Q: The target is an N-terminal phage integrase SAM-like domain-containing protein from Actinomycetes: MGQRRPRRKGTGSIYRNSRGQWVAAIEVGWSATGKRRRITFKARTEAEVRARLIQAQQRIAVEGPTASFTSISVKRWADEWLEHRQRIVRPGTFVSDQSSIRRWIIPVIGHIRLDVLTPADIRAVARAQEEQGLALPTMQRTHVVLKKMLADAVAEGYQVSHRKRDASSPGVGRSPPVRP

The starting antibody Fv, numbered sequentially along each chain, is: VH: EVQLQESGPSLVKPSQTLSLTCSVTGDSLTYDRLSWIRKFPGNKLEYMGYIYGDGMIYYHPSLKSRISITRDTSKNQYYLQLNSVTTEDTATYYCARGFDKYWGQGTSVTVSS VL: DIVLTQSPATLSVTPGDSVSLSCRASQSVNEDLHWYQQKSHESPRLLIKYASKRLSGIPSRFSGSGSGTDFTLSINSVETEDFGMYFCQQDLSDPFTFGGGTKLEIK

The two are predicted to dock like this:
């Protein structure tokens, strides 16, 4: 197991480095200077680094070679977002935003890292609300808050796997057409 | 500066209800979480539950059948009620705010005949 | 419930020593692991949030590291006021849980 095995481009590799850490590496294209661009992850166990590699492969398939792999969980970002939000919006808006996030978003998807969040994960929030009997307008407000929070994560430079237009709002059957 | 103070009885008999009050002064963080945490003899800490400013509540599953956390936002006071106490509920009880940055001094409660 | 296991249970040191306290989670808590200090007859004091973010007013000799399941609190050059109990706590998943604590005591 000492050397890298041959593999197809874009499939990545997993190996142990000289310090005993598990490393996953994936080739993601070329830099502006013509050098090969490679992303690496390190973890204590093979299982952890394999999960990171699979997620990275999925993100590259969706976002292309410019995908970023620095990210935090939905819960951690939500905690930071609400702390800032409280200082910049009116109290009534803050209470509503916090309720949507703490009651419905965090319990369903809070453990998921932003960089691997899927449209199915976003839809699961609305599904949980439906199962509890919430009205459609309430679920749509939660969806709006989620989209704003994720957009603000992108603005702060965090990697976010899926954009709001890739996930349907509650009550909408399809995503909008793809843009060039 | 945020200050918290727990108050209530120091001795409660088994099967009775423990009632504690947390008084918060020094700010108006009424939307932040107020948590109840207890420390048993032997230095074990237990997160009992919490309440947000909008009334959203969480209770530890082992306590869910006998715990109640409530509030009076006009007085900035928060209440813990624990029914049917046993000697195993003997502990120091704390309230905390600011996502557990600010803690009260704690109140020692003994459950004994 | 997510179990947090702290080791060692007791750590005896001389002021000036550097120490590391371990906290292991039974499942991943990402970076939602926080460190508290509690001295005798005092309330817990939050030192570190999110595994590594030192709070304002906490001496720089305290630092935290780790993610997932393995976390470390380091104290570089222990001072006499540092003796007491240290707890880790996770708030990723309800119920929030604490570790059993490490007692830092003078040798």
């Amino acid at each position: 197991m000492g050397q890298r095995r041959p593999r197809r481009k874009g499939t990545g590799s997993i190996y142990r480095n000289s310090r005993g850490q598990w490393v996953a590496a994936i080739e993601v294209g070329w830099s502006a200077t013509g050098k090969r661009r490679r992303i690496t992850f390190k973890a204590r166990t093979e299982a952890e680094v394999r999960a990171r590699l699979i997620q990275a492969q999925q993100r590259i398939a969706v976002e292309g070679p410019t995908a970023s792999f620095t990210s935090i969980s939905v819960k951690r970002w939500a905690d930071e977002w609400l702390e800032h939000r409280q200082r910049i919006v009116r109290p009534g808006t803050f209470v509503s935003d916090q309720s949507s996030i703490r009651r419905w978003i965090i319990p369903v998807i809070g453990h998921i890292r932003l960089d691997v969040l899927t449209p199915a994960d976003i839809r699961a929030v609305a599904r949980a609300q439906e199962e509890q009997g919430l009205a459609l307008p309430t679920m749509q407000r939660t969806h709006v808050v989620l989209k704003k929070m994720l957009a603000d994560a992108v603005a702060e430079g965090y990697q976010v796997s899926h954009r709001k237009r890739d996930a349907s709002s509650p009550g909408v059957g399809r995503s909008p057409p793809v843009r060039p | 500066e945020v200050q918290l103070q727990e108050s209530g009885p120091s001795l409660v008999k088994p099967s009775q209800t423990l009632s504690l009050t947390c008084s918060v002064t020094g700010d108006s963080l009424t939307y932040d979480r107020l948590s109840w945490i207890r420390k048993f003899p032997g230095n074990k800490l237990e997160y009992m539950g919490y309440i947000y400013g909008d009334g959203m509540i969480y209770y530890h599953p082992s306590l869910k059948s006998r715990i109640s956390i409530t509030r009076d936002t006009s007085k900035n006071q928060y209440y813990l009620q624990l029914n049917s106490v046993t000697t195993e509920d003997t502990a120091t009880y704390y309230c905390a705010r600011g996502f557990d940055k600010y803690w009260g001094q704690g109140t020692s409660v003994t459950v004994s005949s | 419930d997510i179990v947090l296991t702290q080791s060692p249970a007791t750590l005896s040191v001389t002021p000036g020593d550097s120490v590391s306290l371990s906290c292991r989670a039974s499942q991943s808590v990402n970076e939602d692991l926080h460190w508290y200090q509690q001295k005798s007859h005092e309330s817990p004091r939050l030192l570190i949030k999110y595994a590594s973010k030192r709070l304002s007013g906490i001496p720089s000799r305290f630092s935290g590291s780790g993610s997932g399941t393995d976390f470390t609190l380091s104290i570089n050059s222990v001072e006499t006021e540092d003796f007491g109990m240290y707890f880790c706590q996770q708030d990723l998943s309800d119920p929030f849980t604490f570790g059993g604590g490490t007692k830092l005591e003078i040798k």

A: All structures and binding effects here are computed predictions, with nothing measured in an experiment.

Q: What happens with heavy M56->L, light E31->D and light D32->N?

A: Heavy M56 rests against target R102 and R103, and light E31 grazes target R76. Light D32 forms a salt bridge with target K75 but lies near the target's acidic D79. The mutant is predicted to bind better and becomes the running best. Heavy L56 keeps both arginine contacts, light D31 gains a salt bridge to target R76, and light N32 hydrogen-bonds to target S73. Better charge matching may outweigh losses elsewhere, including heavy D54's bridge to target R103.

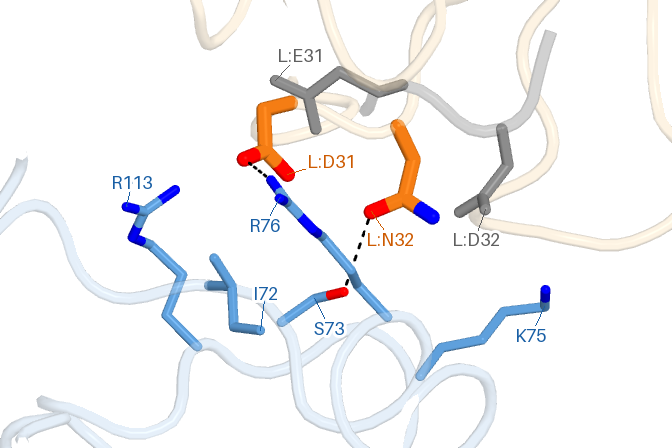
Light D32->N and E31->D, old side chains gray and new ones orange, with target S73, K75 and R76 in blue. In every panel, a dashed line is a polar contact in that particular model; the text follows the consensus of the predictions, so the two can differ.

Q: What about adding heavy F99->K and light F96->Y?

A: Heavy F99 only brushes target R102, while light F96 lies against target K75. This pair is predicted to bind better, so both edits join the running best. Light Y96 keeps its contact, and heavy K99 reaches target D79, whose opposite charge may compensate for having target R102 nearby. Heavy D54 also regains its salt bridge, and heavy Y31 picks up target V95 and Q98. Neither edit can be credited alone.

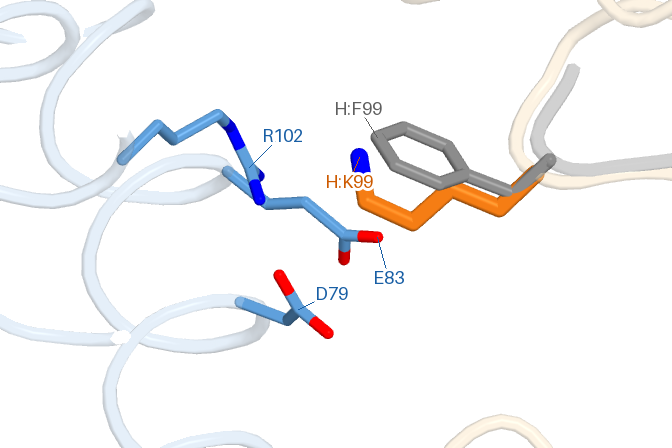
Heavy F99->K with target D79, E83 and R102.

Q: How do heavy L56->I, heavy K99->L and light D31->N fare?

A: Heavy L56 covers target R102 and R103, heavy K99 meets target D79, and light D31 pairs with target R76. The mutant is predicted to bind far worse and is dropped. The pose shifts, leaving heavy I56 and light N31 with glancing contacts, though heavy L99 still meets target D79. Removing two complementary charges probably contributes.

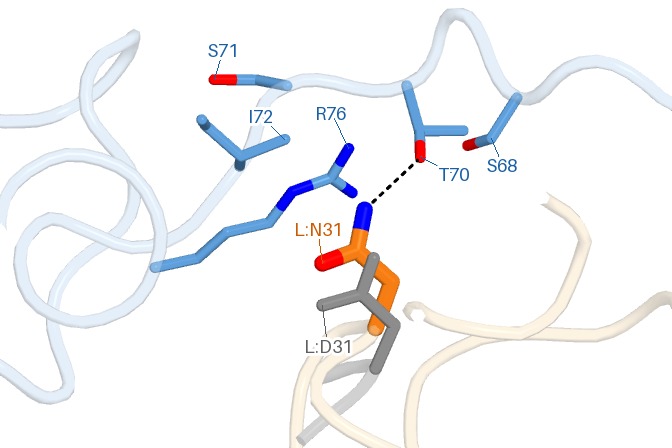
Light D31->N with target T70, S71, I72 and R76.

Q: And heavy Y31->L, heavy Y52->R and light Y96->P?

A: Heavy Y31 sits against target F94 and V95, heavy Y52 hydrogen-bonds to target R102, and light Y96 touches target K75. Predicted to bind far worse, this mutant leaves the running best unchanged. No reliable pose emerges, so explanations are tentative: arginine may repel target R102, and proline may distort its loop.

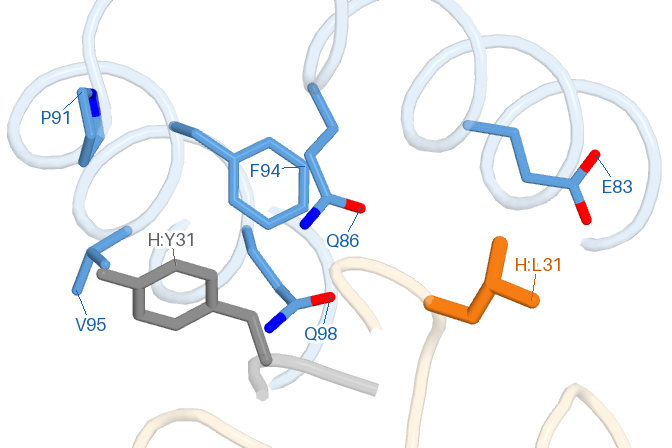
Heavy Y31->L, laid onto the earlier pose, with target F94, V95 and Q98.

Q: What comes of light N30->K, N32->L and D91->V?

A: Light N30 touches target R113, light N32 bonds to target S73, and light D91 forms a salt bridge with target K75. The result is predicted to bind far worse and is set aside. Its placement is uncertain, but adding a positive charge and removing a negative one plausibly suits this basic patch poorly.

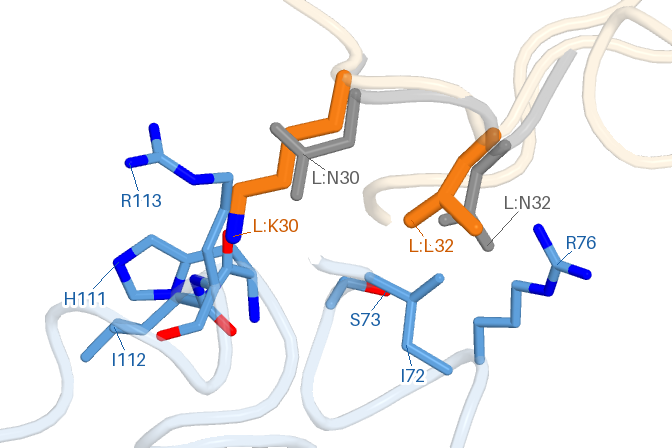
Light N32->L and N30->K, overlaid on the earlier pose, with target S73, H111 and R113.

Q: What about heavy Y31->F, heavy L56->Q and light Y50->F?

A: Heavy Y31 contacts target F94 and V95, heavy L56 target R102 and R103, and light Y50 target R76. The running best stays, as the mutant is predicted to bind far worse. There is no dependable pose to explain why. The tyrosine hydroxyls, leucine's nonpolar surface or both could matter.

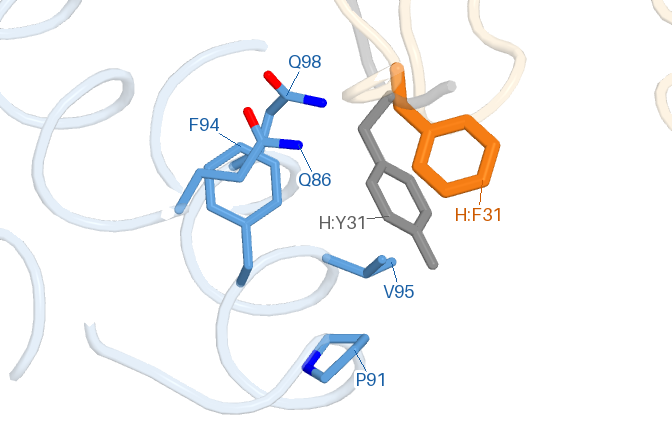
Heavy Y31->F, placed on the earlier pose, with target P91, F94, V95 and Q98.

Q: How does heavy Y52->W do alongside heavy L56->A?

A: Heavy Y52 lies against target R102 and hydrogen-bonds to it, while heavy L56 spans target R102 and R103. The pair is predicted to bind far worse and is not kept. Tryptophan contacts target Q98 and R102 without that hydrogen bond, and alanine hardly reaches R102. These losses seem to outweigh a new salt bridge from heavy D54 to the same arginine.

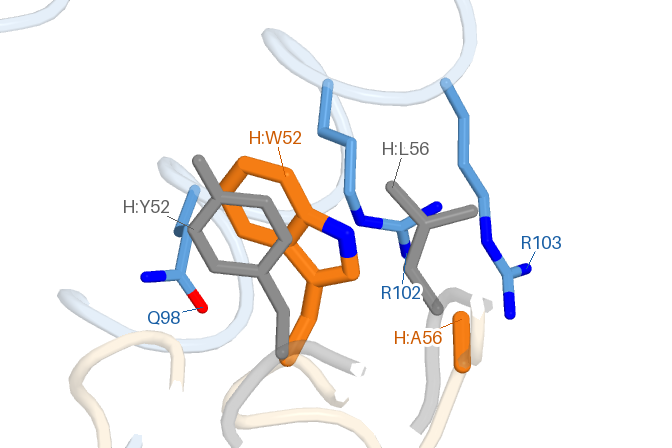
Heavy Y52->W and L56->A with target Q98, R102 and R103.

Q: What if light D31->E and N32->D restore those two starting residues?

A: Light D31 both rests on and pairs with target R76, and light N32 bonds to target S73. This reversal is predicted to bind far worse, so it is discarded. Light E31 retains the salt bridge, but light D32 only skims target S73 and R76. The missing hydrogen bond and looser packing are likely costs.

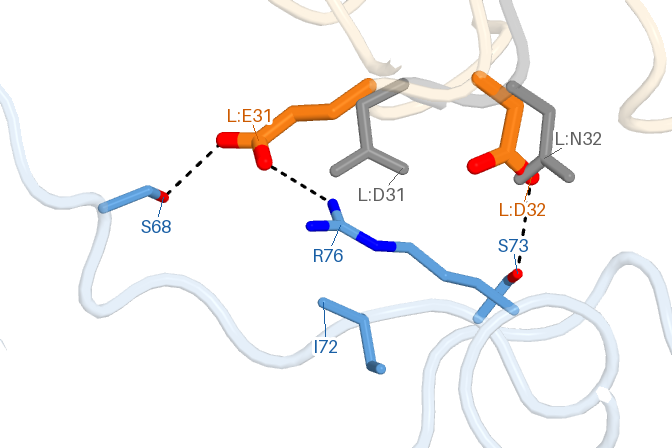
Light D31->E and N32->D with target I72, S73 and R76.

Q: And heavy D54->L, heavy L56->M and light D91->T?

A: Heavy D54 and light D91 form salt bridges with target R103 and K75 respectively, and heavy L56 leans on target R102 and R103. The mutant is predicted to bind far worse and goes no further. It cannot be placed reliably, though losing both acidic partners is a plausible cause.

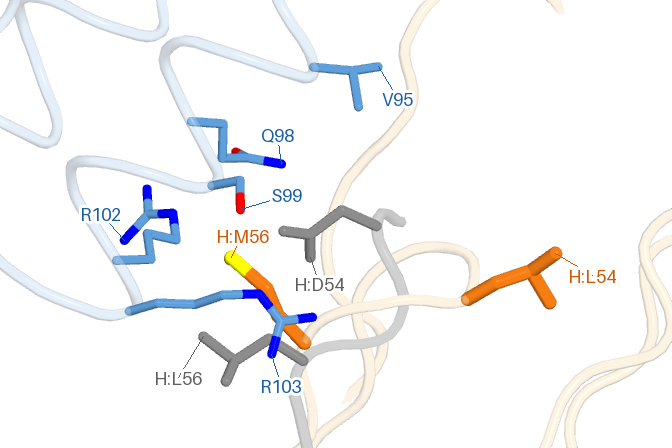
Heavy L56->M and D54->L, laid onto the earlier pose, with target S99, R102 and R103.

Q: What do heavy D100->G, light D31->E and light R54->S do?

A: Of these, only light D31 has a steady partner, target R76. Together they give a mutant predicted to bind worse, and the running best holds. Light E31 keeps the salt bridge, adds contact with target I72 and bonds to the backbone of target S73, so the contacts do not explain the decline. The other two positions still make no lasting contact and might act through loop shape.

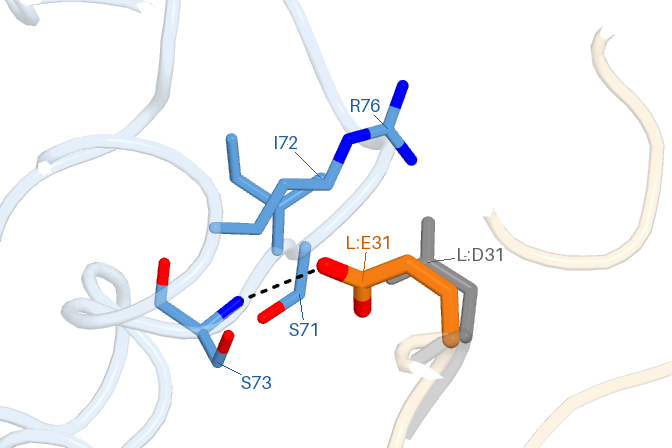
Light D31->E with target I72, S73 and R76.

Q: How about light N30->G, N32->D and Y96->F?

A: The old residues meet target R113, S73 and K75 respectively. This combination is predicted to bind far worse and is dropped. Light G30 merely grazes target H111, and light F96 loses steady contact. Light D32 pairs with target K75 but sits near target D79, suggesting that a salt bridge beside a like charge does not repay the lost contacts.

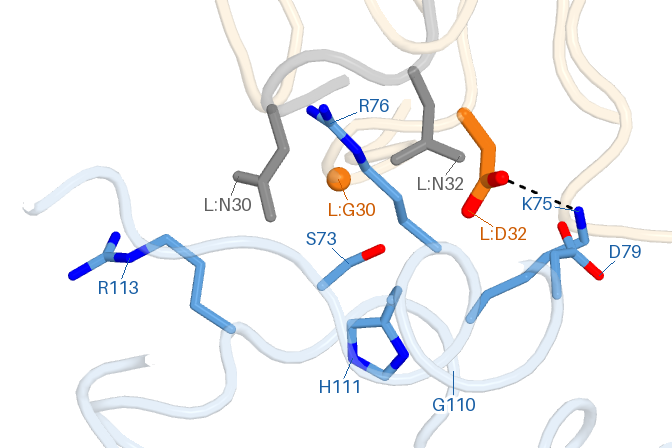
Light N32->D and N30->G with target S73, K75, D79, H111 and R113.

Q: What follows from heavy Y31->S, heavy Y52->E and light Y50->Q?

A: Heavy Y31 lies against target F94 and V95, heavy Y52 against target R102, and light Y50 against target R76. Without these tyrosines the antibody is predicted to bind far worse, so they stay. No trustworthy pose results. Smaller polar side chains probably cannot replace the rings' broad surfaces, even with glutamate available to pair with arginine.

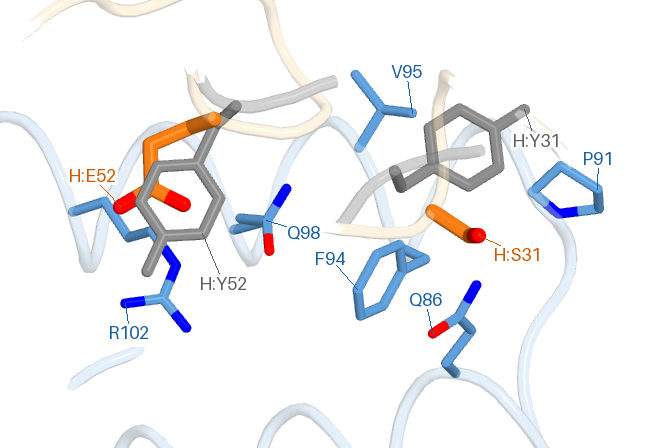
Heavy Y31->S and Y52->E, overlaid on the earlier pose, with target F94, V95, Q98 and R102.

Q: And heavy L56->E with light K53->L?

A: Heavy L56 touches target R102 and R103, and light K53 lies near the similarly charged target R76. The mutant is predicted to bind far worse, and neither edit is kept. Both look reasonable by charge alone, yet the complex has no convincing arrangement. Perhaps heavy position 56 needs nonpolar packing more than an opposite charge, though its effect is not isolated.

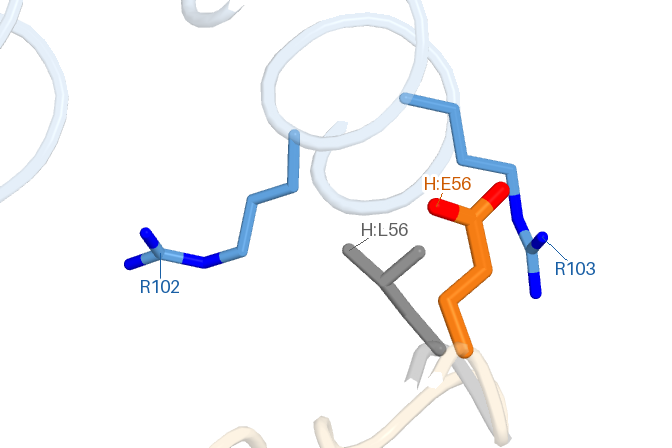
Heavy L56->E, placed on the earlier pose, with target R102 and R103.

Q: What about heavy Y52->F, light N30->F and light Y50->D?

A: Heavy Y52 hydrogen-bonds to target R102, light N30 touches target R113, and light Y50 rests on target R76. Predicted to bind far worse, the mutant does not replace the running best. Its pose is unresolved. The missing hydroxyl at heavy 52, extra bulk at light 30 or lost ring at light 50 could each contribute.

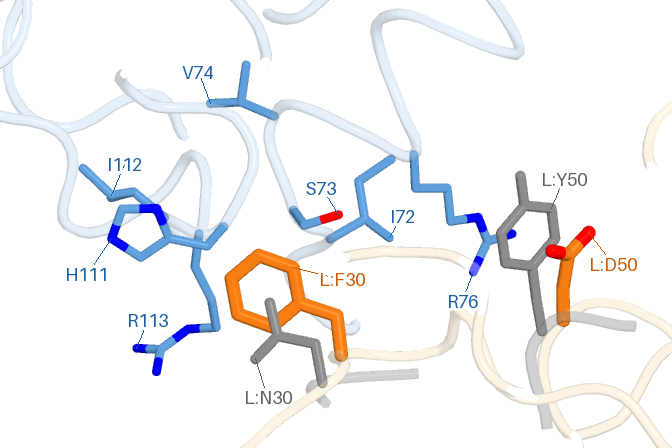
Light N30->F and Y50->D, laid onto the earlier pose, with target R76, H111 and R113.

Q: Which design is best overall?

A: The second mutant, carrying heavy M56->L and F99->K with light E31->D, D32->N and F96->Y. It has a confidently modelled interface and is predicted to bind far better than the start. Its sequence is: VH: EVQLQESGPSLVKPSQTLSLTCSVTGDSLTYDRLSWIRKFPGNKLEYMGYIYGDGLIYYHPSLKSRISITRDTSKNQYYLQLNSVTTEDTATYYCARGKDKYWGQGTSVTVSS VL: DIVLTQSPATLSVTPGDSVSLSCRASQSVNDNLHWYQQKSHESPRLLIKYASKRLSGIPSRFSGSGSGTDFTLSINSVETEDFGMYFCQQDLSDPYTFGGGTKLEIK

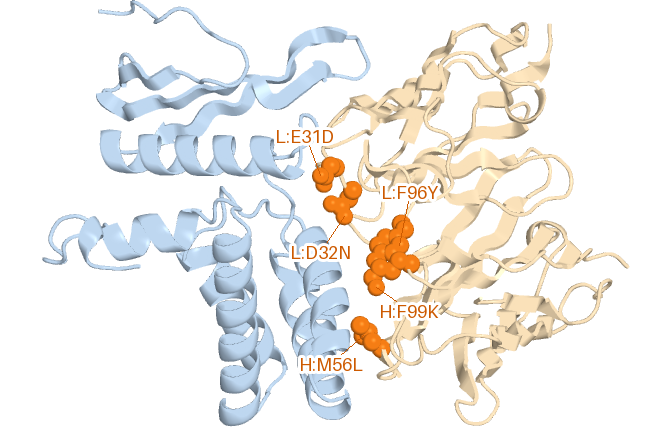
The whole final complex, with the target pale blue, the binder pale orange and side chains that differ from the start as orange spheres.

Q: What does this target want from a binder?

A: The predictions favor aspartates facing its basic residues: heavy D54 at target R103, light D31 at target R76 and light D91 at target K75. They also favor tyrosines for packing: heavy Y31 on target F94 and V95, heavy Y52 on target R102, light Y50 on target R76 and light Y96 on target K75. The preferred design adds nonpolar heavy L56 across target R102 and R103, positive heavy K99 by target D79, and neutral light N32 bonding to target S73.

They argue against removing those salt bridges, replacing the tyrosines even with other aromatics, or adding acids at light 32 or heavy 56 simply because positive charges are close. Since the edits come in groups, each single-position preference remains an inference.